Engineer: The site on this target, a DUF1654 domain-containing protein from Pseudomonas, mixes oily side chains with charged and polar ones. How does a minibinder cover the first kind while accommodating the rest?

The target sequence is MRTSPSFSTTPPHTYERIGHRLRDLVSAPKAQRLQCVTVRRLKEEDPADWRRVINEIAGTAGVKVEDLGNEAYRIAWSDYCDY

The 94-residue starting binder is MEELFRKFERIVELLIEVFRDMGDRKSIRLLRELRREIRRAHRRNYLTRAQMANILLLLPLHLVIVAEYPGEEEKKREAVRLWREAGEIVRRMM

A model of the two together, with the target as the first chain:
């Protein structure tokens, strides 16, 4: 289901779209080999939805999220027991 | 570990059903690959650190994708419940 109301202040489905994009980035062969990926919010992605998805990832045991500034993050999953 | 494997497998099975209802073939293909990895690890009764972390990253991303889909609410609710339970098991291991 998709809607595109002309008066919306945010693009529809950006939470889902961010999920798709990050899932694809994490699943890419290079990211899988390195067990990390650097991601940045795209201009068309709602900043609140971006933060929601990043927060879900950061709350996951075994995953480390480093804030690189400018709405960019390094997501690493090489050692979920690392403090 | 047996309980954790069963939960991971069930979460993946539920998500496949949700993505089938959505018509999202790519997500189904990726989840089937993940299911194969989990089943292989289940047979070995062992997950490497990297395999565990990969599962712990990919499952919530799929939950994000389906969160606002209006269908299959019971399956989504069960997947979230199992995810929370799996997380508790993992935290006890840390």
């Amino acid at each position: 289901m998709r809607t595109s109301p002309s008066f919306s202040t945010t693009p529809p489905h950006t939470y889902e779209r961010i999920g798709h994009r990050l899932r694809d980035l994490v699943s890419a062969p290079k990211a899988q080999r390195l067990q990390c990926v650097t991601v940045r919010r795209l201009k068309e992605e709602d900043p609140a939805d971006w933060r929601r998805v990043i927060n879900e990832i950061a709350g996951t045991a075994g995953v480390k999220v480093e804030d690189l500034g400018n709405e960019a993050y390094r997501i690493a999953w090489s050692d979920y027991c690392d403090y | 570990m047996e309980e954790l494997f069963r939960k991971f497998e069930r979460i993946v099975e539920l998500l496949i059903e949700v993505f089938r209802d959505m018509g999202d073939r790519k997500s189904i293909r990726l989840l089937r690959e993940l299911r194969r990895e989990i089943r292989r690890a289940h047979r070995r009764n062992y997950l490497t650190r990297a395999q565990m972390a990969n599962i712990l990253l990919l499952l919530p991303l799929h939950l994000v994708i389906v969160a606002e889909y209006p269908g299959e609410e019971e399956k989504k609710r069960e997947a979230v419940r199992l995810w929370r339970e799996a997380g508790e098991i993992v935290r006890r291991m840390m």

Analyst: It begins by laying its third helix across the target's helices, with Leu57 and Leu61 against hydrophobic residues and His62 hydrogen-bonded to target Arg23. Every structure and effect we discuss is computed, and none rests on a binding measurement.

Engineer: What does asparagine in place of the binder's Val64 do?

Analyst: It is predicted to be beneficial and becomes the running best. Valine rests against target Tyr15 and Glu56, whereas asparagine only brushes them. Elsewhere, binder Asn54 gains contact with target Trp77, while binder Leu57 and Leu61 lose some packing. These mixed shifts do not clearly explain the gain.

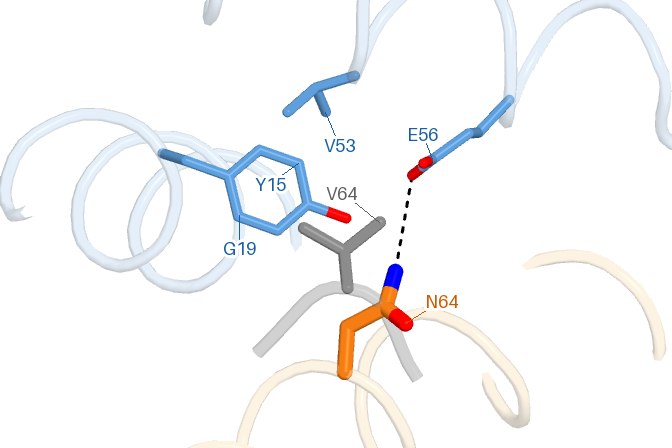
Asparagine in place of Val64 near target Tyr15 and Glu56, with the old side chain gray, the new one orange and target residues blue. These views use one predicted model apiece and draw its polar contacts as dashes; the discussion ignores those that don't recur across predictions.

Engineer: And tyrosine in place of Ile65?

Analyst: That mutation is predicted to be neutral, so isoleucine stays. Both side chains lie against target His20 and Arg23, suggesting that the ring fits but offers little extra.

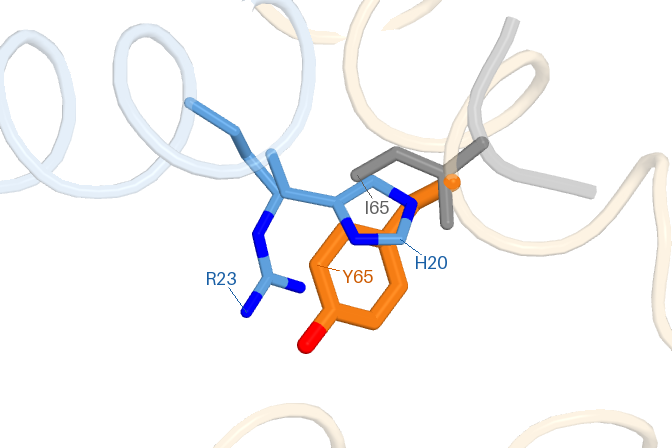
Tyrosine in place of Ile65, with target His20 and Arg23.

Engineer: What about glutamate in place of Arg39, in the binder's second helix?

Analyst: It comes out level in the prediction and is not kept. Neither residue makes lasting contact with the target, which probably explains why reversing the charge matters so little.

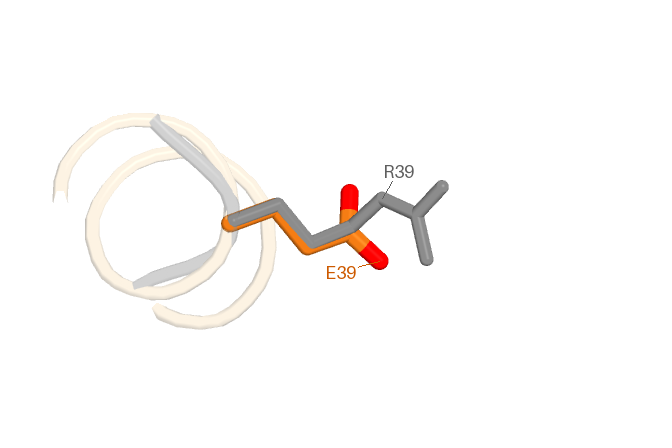
Glutamate in place of Arg39, with no target residue close enough to draw.

Engineer: Back on the third helix, how does arginine in place of Leu57 fare?

Analyst: It is a far poorer predicted binder, and we retain leucine. Leucine nestles against target Val26, Ile57 and Trp77, while the mutant cannot be placed on the target with confidence. The likely cause is forcing a charge into a hydrophobic patch, with little to compensate for the water it loses.

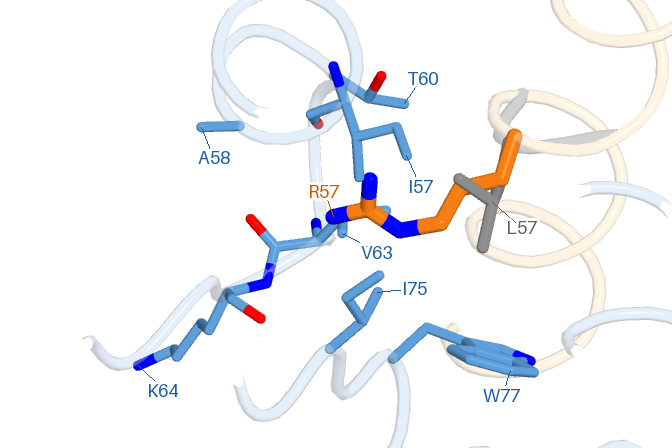
Arginine in place of Leu57, laid onto the earlier design's pose, with target residues including Ile57, Val63, Ile75 and Trp77.

Engineer: What happens with glycine in place of Ala53?

Analyst: The mutant comes out far behind in the prediction and is dropped. Alanine's methyl group sits against target Gly62, whereas glycine only grazes Gly62, Val63 and Trp77. Glycine also tends to loosen helices, so both packing and rigidity may suffer in this version of the binder.

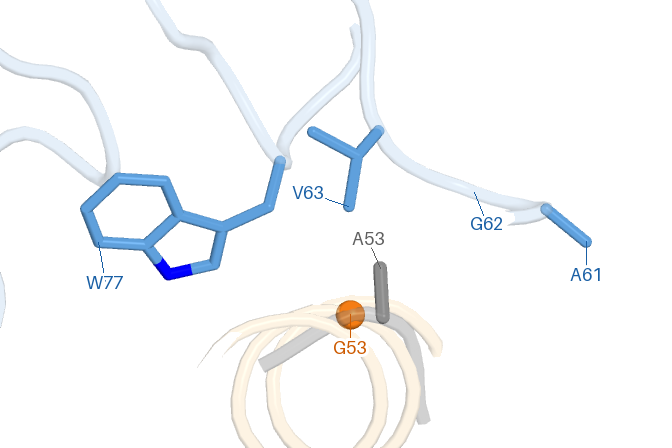
Glycine in place of Ala53, with target Ala61, Gly62, Val63 and Trp77.

Engineer: And glutamine in place of Leu56?

Analyst: It is computed to be unfavorable, so leucine remains. Either residue makes only glancing contact with target Thr60 and Ala61, so the contacts leave the loss unexplained.

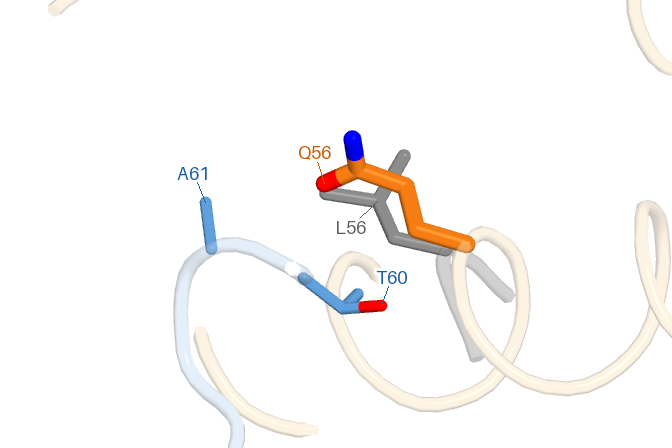
Glutamine in place of Leu56, with target Thr60 and Ala61.

Engineer: How about isoleucine in place of Leu58?

Analyst: That is predicted to be deleterious and is set aside. Leucine presses on target Val26, but isoleucine merely skims Val26, Ser27 and Gln32. The two are equally large and similarly oily, so shape is the likely difference: isoleucine branches nearer the backbone and puts its bulk elsewhere.

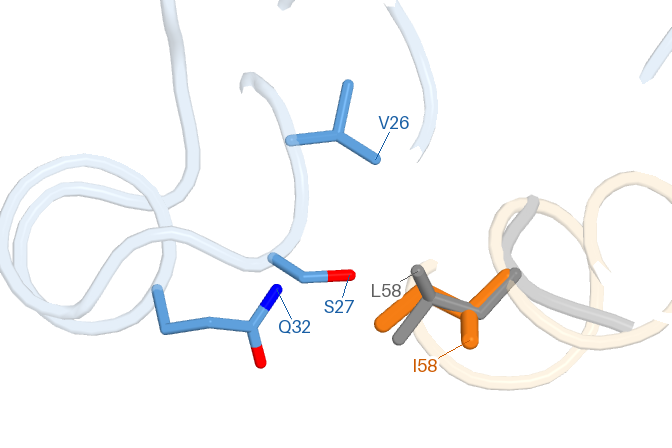
Isoleucine in place of Leu58, with target Val26, Ser27 and Gln32.

Engineer: What comes of leucine in place of Pro60?

Analyst: It is a better predicted binder and becomes the running best, with Asn64 carried along. Proline has no consistent target contact, whereas leucine reaches target Glu56 and Ile57. Binder Leu56 now settles on target Thr60, and binder Leu61 on target Leu22 and Val26, although binder Leu30 and Met94 lose some contact. The added reach may help, as may restoring the backbone hydrogen bond that proline cannot donate within a helix.

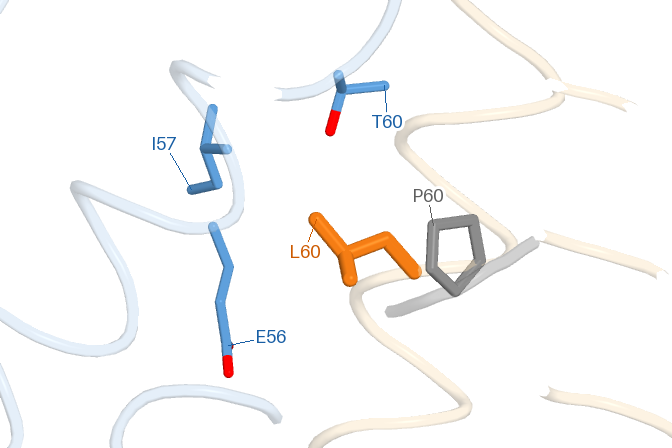
Leucine in place of Pro60, with target Glu56, Ile57 and Thr60.

Engineer: What does tyrosine in place of Ala67 do?

Analyst: The predicted effect is neutral, and alanine stays. Alanine hardly reaches target Tyr15, while tyrosine lies against both Tyr15 and Arg52. Covering more surface at this end of the helix apparently brings no net benefit.

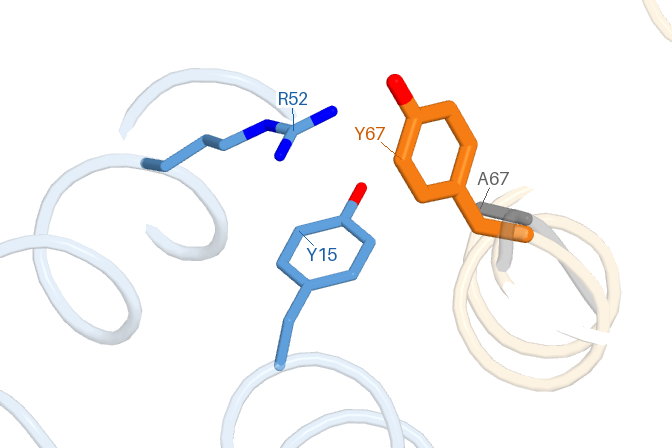
Tyrosine in place of Ala67, with target Tyr15 and Arg52.

Engineer: And tyrosine in place of Ala50, toward the other end?

Analyst: It ties with the running best in the prediction and is not adopted. Alanine touches target Ser78; tyrosine extends to Asp79 and Tyr80 too, and hydrogen-bonds to Asp79. That bond may simply replace one to water.

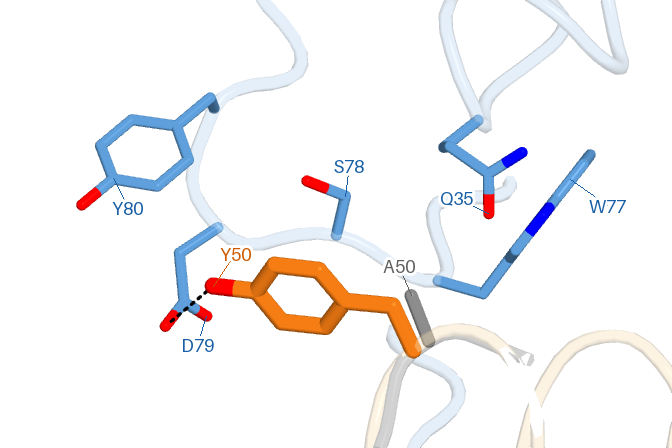
Tyrosine in place of Ala50, with target residues including Ser78, Asp79 and Tyr80.

Engineer: What about isoleucine in place of Asn64?

Analyst: It is computed to be neutral, so asparagine stays. In the current running best, asparagine packs against target Tyr15 and hydrogen-bonds to Tyr15 and Glu56. Isoleucine gives up those bonds but contacts Tyr15, Gly19 and Val53, plausibly an even trade.

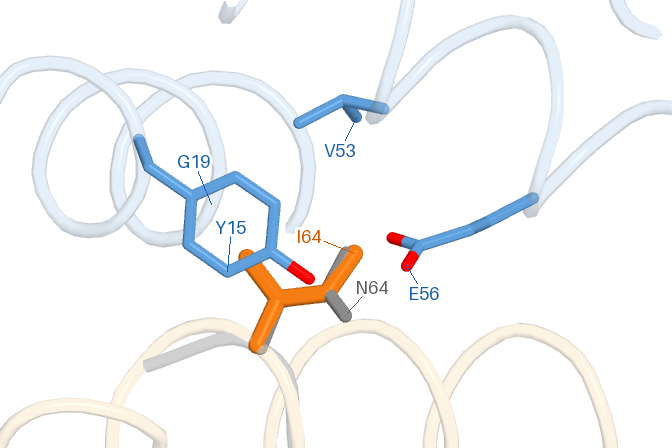
Isoleucine in place of Asn64, with target Tyr15, Gly19, Val53 and Glu56.

Engineer: How does aspartate in place of Asn54 fare?

Analyst: It makes no appreciable predicted difference and is not kept. Both residues hydrogen-bond to target Gln32 and Trp77 and rest against Trp77. Their similar shape and shared ability to accept hydrogen bonds seem to matter more than charge.

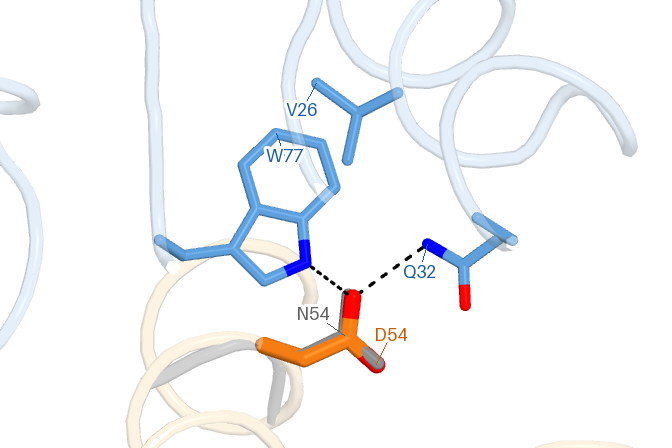
Aspartate in place of Asn54, with target Val26, Gln32 and Trp77.

Engineer: And leucine in place of Asn64?

Analyst: This mutant comes out level in the prediction, leaving asparagine in place. Leucine exchanges the hydrogen bonds for packing on target Tyr15 and Val53. Since isoleucine also holds up, polarity alone is unlikely to explain asparagine's earlier advantage over valine.

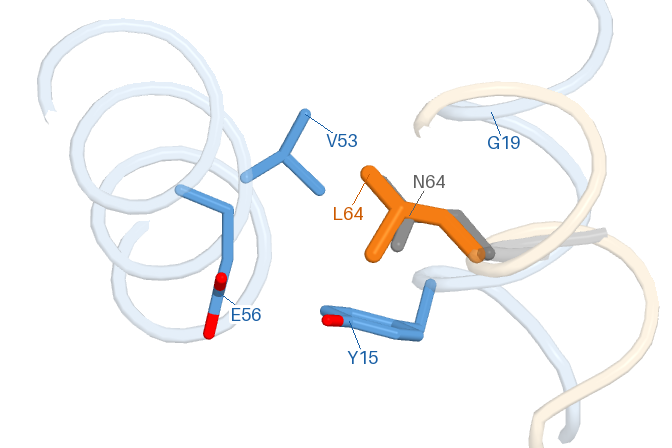
Leucine in place of Asn64, with target Tyr15, Gly19, Val53 and Glu56.

Engineer: What happens with histidine in place of Leu60?

Analyst: It is predicted to be neutral, and we keep leucine. Histidine holds the contact with target Glu56 but not Ile57. Binder Leu56 also leaves target Thr60, and binder Asn64 loses its bond to Glu56. This suggests that leucine's gain over proline owes more to a regular helix, or to reaching Glu56, than to hydrophobicity.

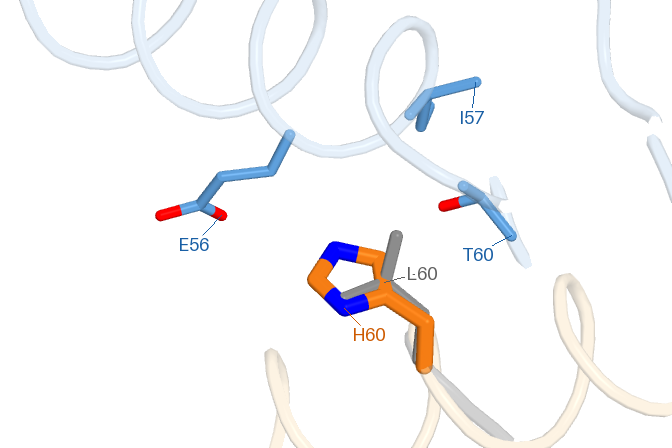
Histidine in place of Leu60, with target Glu56, Ile57 and Thr60.

Engineer: How about glutamate in place of Ala50?

Analyst: It is an equally good predicted binder, so alanine remains. Glutamate keeps the contact with target Ser78 and adds Gln35. With small, aromatic and acidic residues all accepted, this position looks permissive.

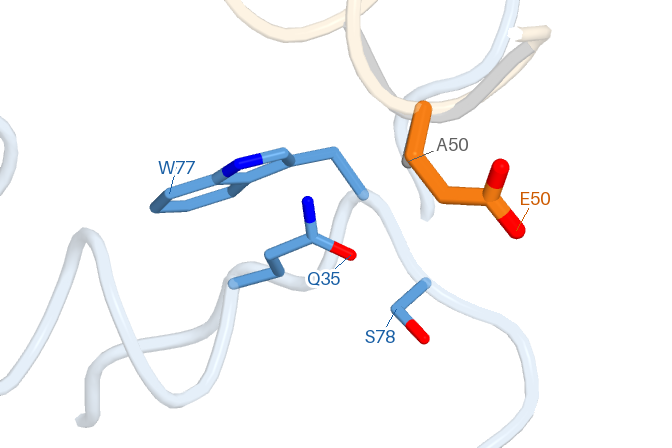
Glutamate in place of Ala50, with target Gln35, Trp77 and Ser78.

Engineer: What does glycine in place of Ala53 do now that the binder carries Leu60?

Analyst: Here it is computed to be neutral, and alanine is retained. Glycine again gives up the snug contact with target Gly62, but binder Leu56 gains contact with target Ala61. The earlier, large penalty arose with Pro60 present. Perhaps a helix can tolerate glycine or proline, but not both so close together.

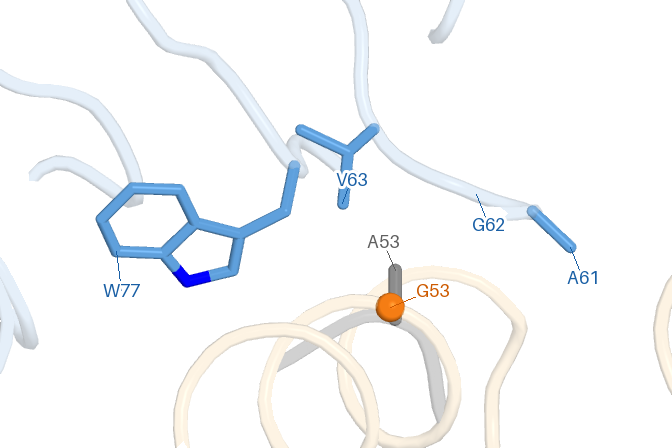
Glycine in place of Ala53, with target Ala61, Gly62, Val63 and Trp77.

Engineer: And lysine in place of Ile65?

Analyst: It comes out behind in the prediction and is discarded. Isoleucine covers target Gly19, His20 and Arg23. Lysine loses Gly19, keeps the others and adds a hydrogen bond to His20. Since uncharged tyrosine is tolerated without touching Gly19, the likelier problem is a positive charge beside Arg23.

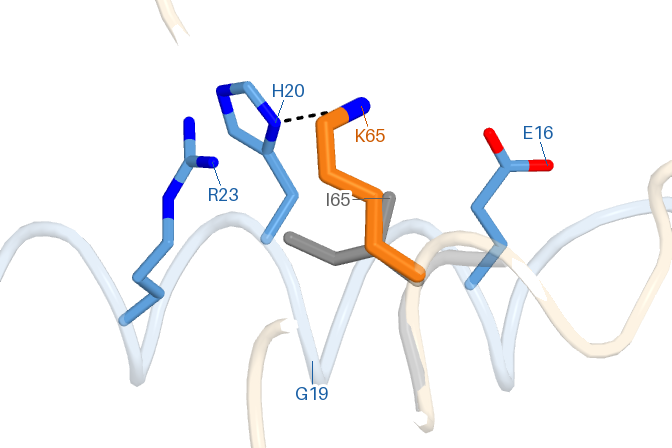
Lysine in place of Ile65, with target Glu16, Gly19, His20 and Arg23.

Engineer: Which design is best overall?

Analyst: The one with asparagine in place of Val64 and leucine in place of Pro60. It is a far better predicted binder than the start, with a confidently modelled interface.

Its sequence is MEELFRKFERIVELLIEVFRDMGDRKSIRLLRELRREIRRAHRRNYLTRAQMANILLLLLLHLNIVAEYPGEEEKKREAVRLWREAGEIVRRMM

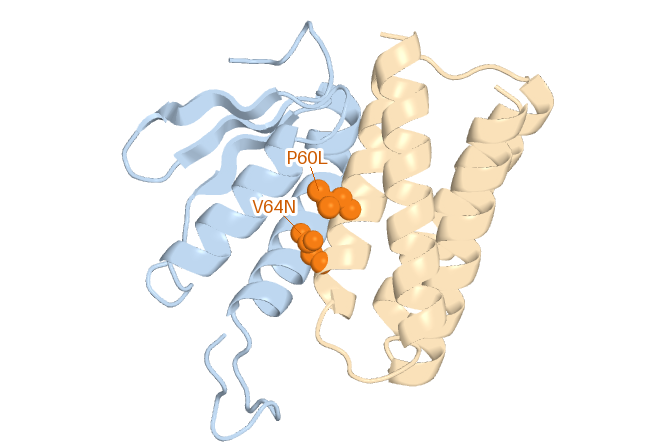
The whole final complex, with the target pale blue, the binder pale orange and the side chains that differ from the start as orange spheres.

Engineer: So what does this target want from a binder?

Analyst: The predictions favor a helix with a hydrophobic center: binder Leu57 against target Val26, Ile57 and Trp77, and binder Leu58 against Val26. Binder Leu61 shares that patch, while binder His62 and Ser27 hydrogen-bond to target Arg23 and binder Lys26 pairs with target Asp24, though these positions are not varied.

Around that center, the predictions favor binder leucine at 56, leucine or histidine at 60, and an uncharged isoleucine or tyrosine at 65. Asparagine or aspartate at 54 suits target Gln32 and Trp77, and asparagine, isoleucine or leucine at 64 suits target Tyr15. Alanine is the safer choice at 53, while larger residues at 50 and 67 add contact without predicted benefit. The residues to avoid in the binder are arginine at 57, glutamine at 56, isoleucine at 58, lysine at 65 and proline at 60, especially alongside glycine at 53.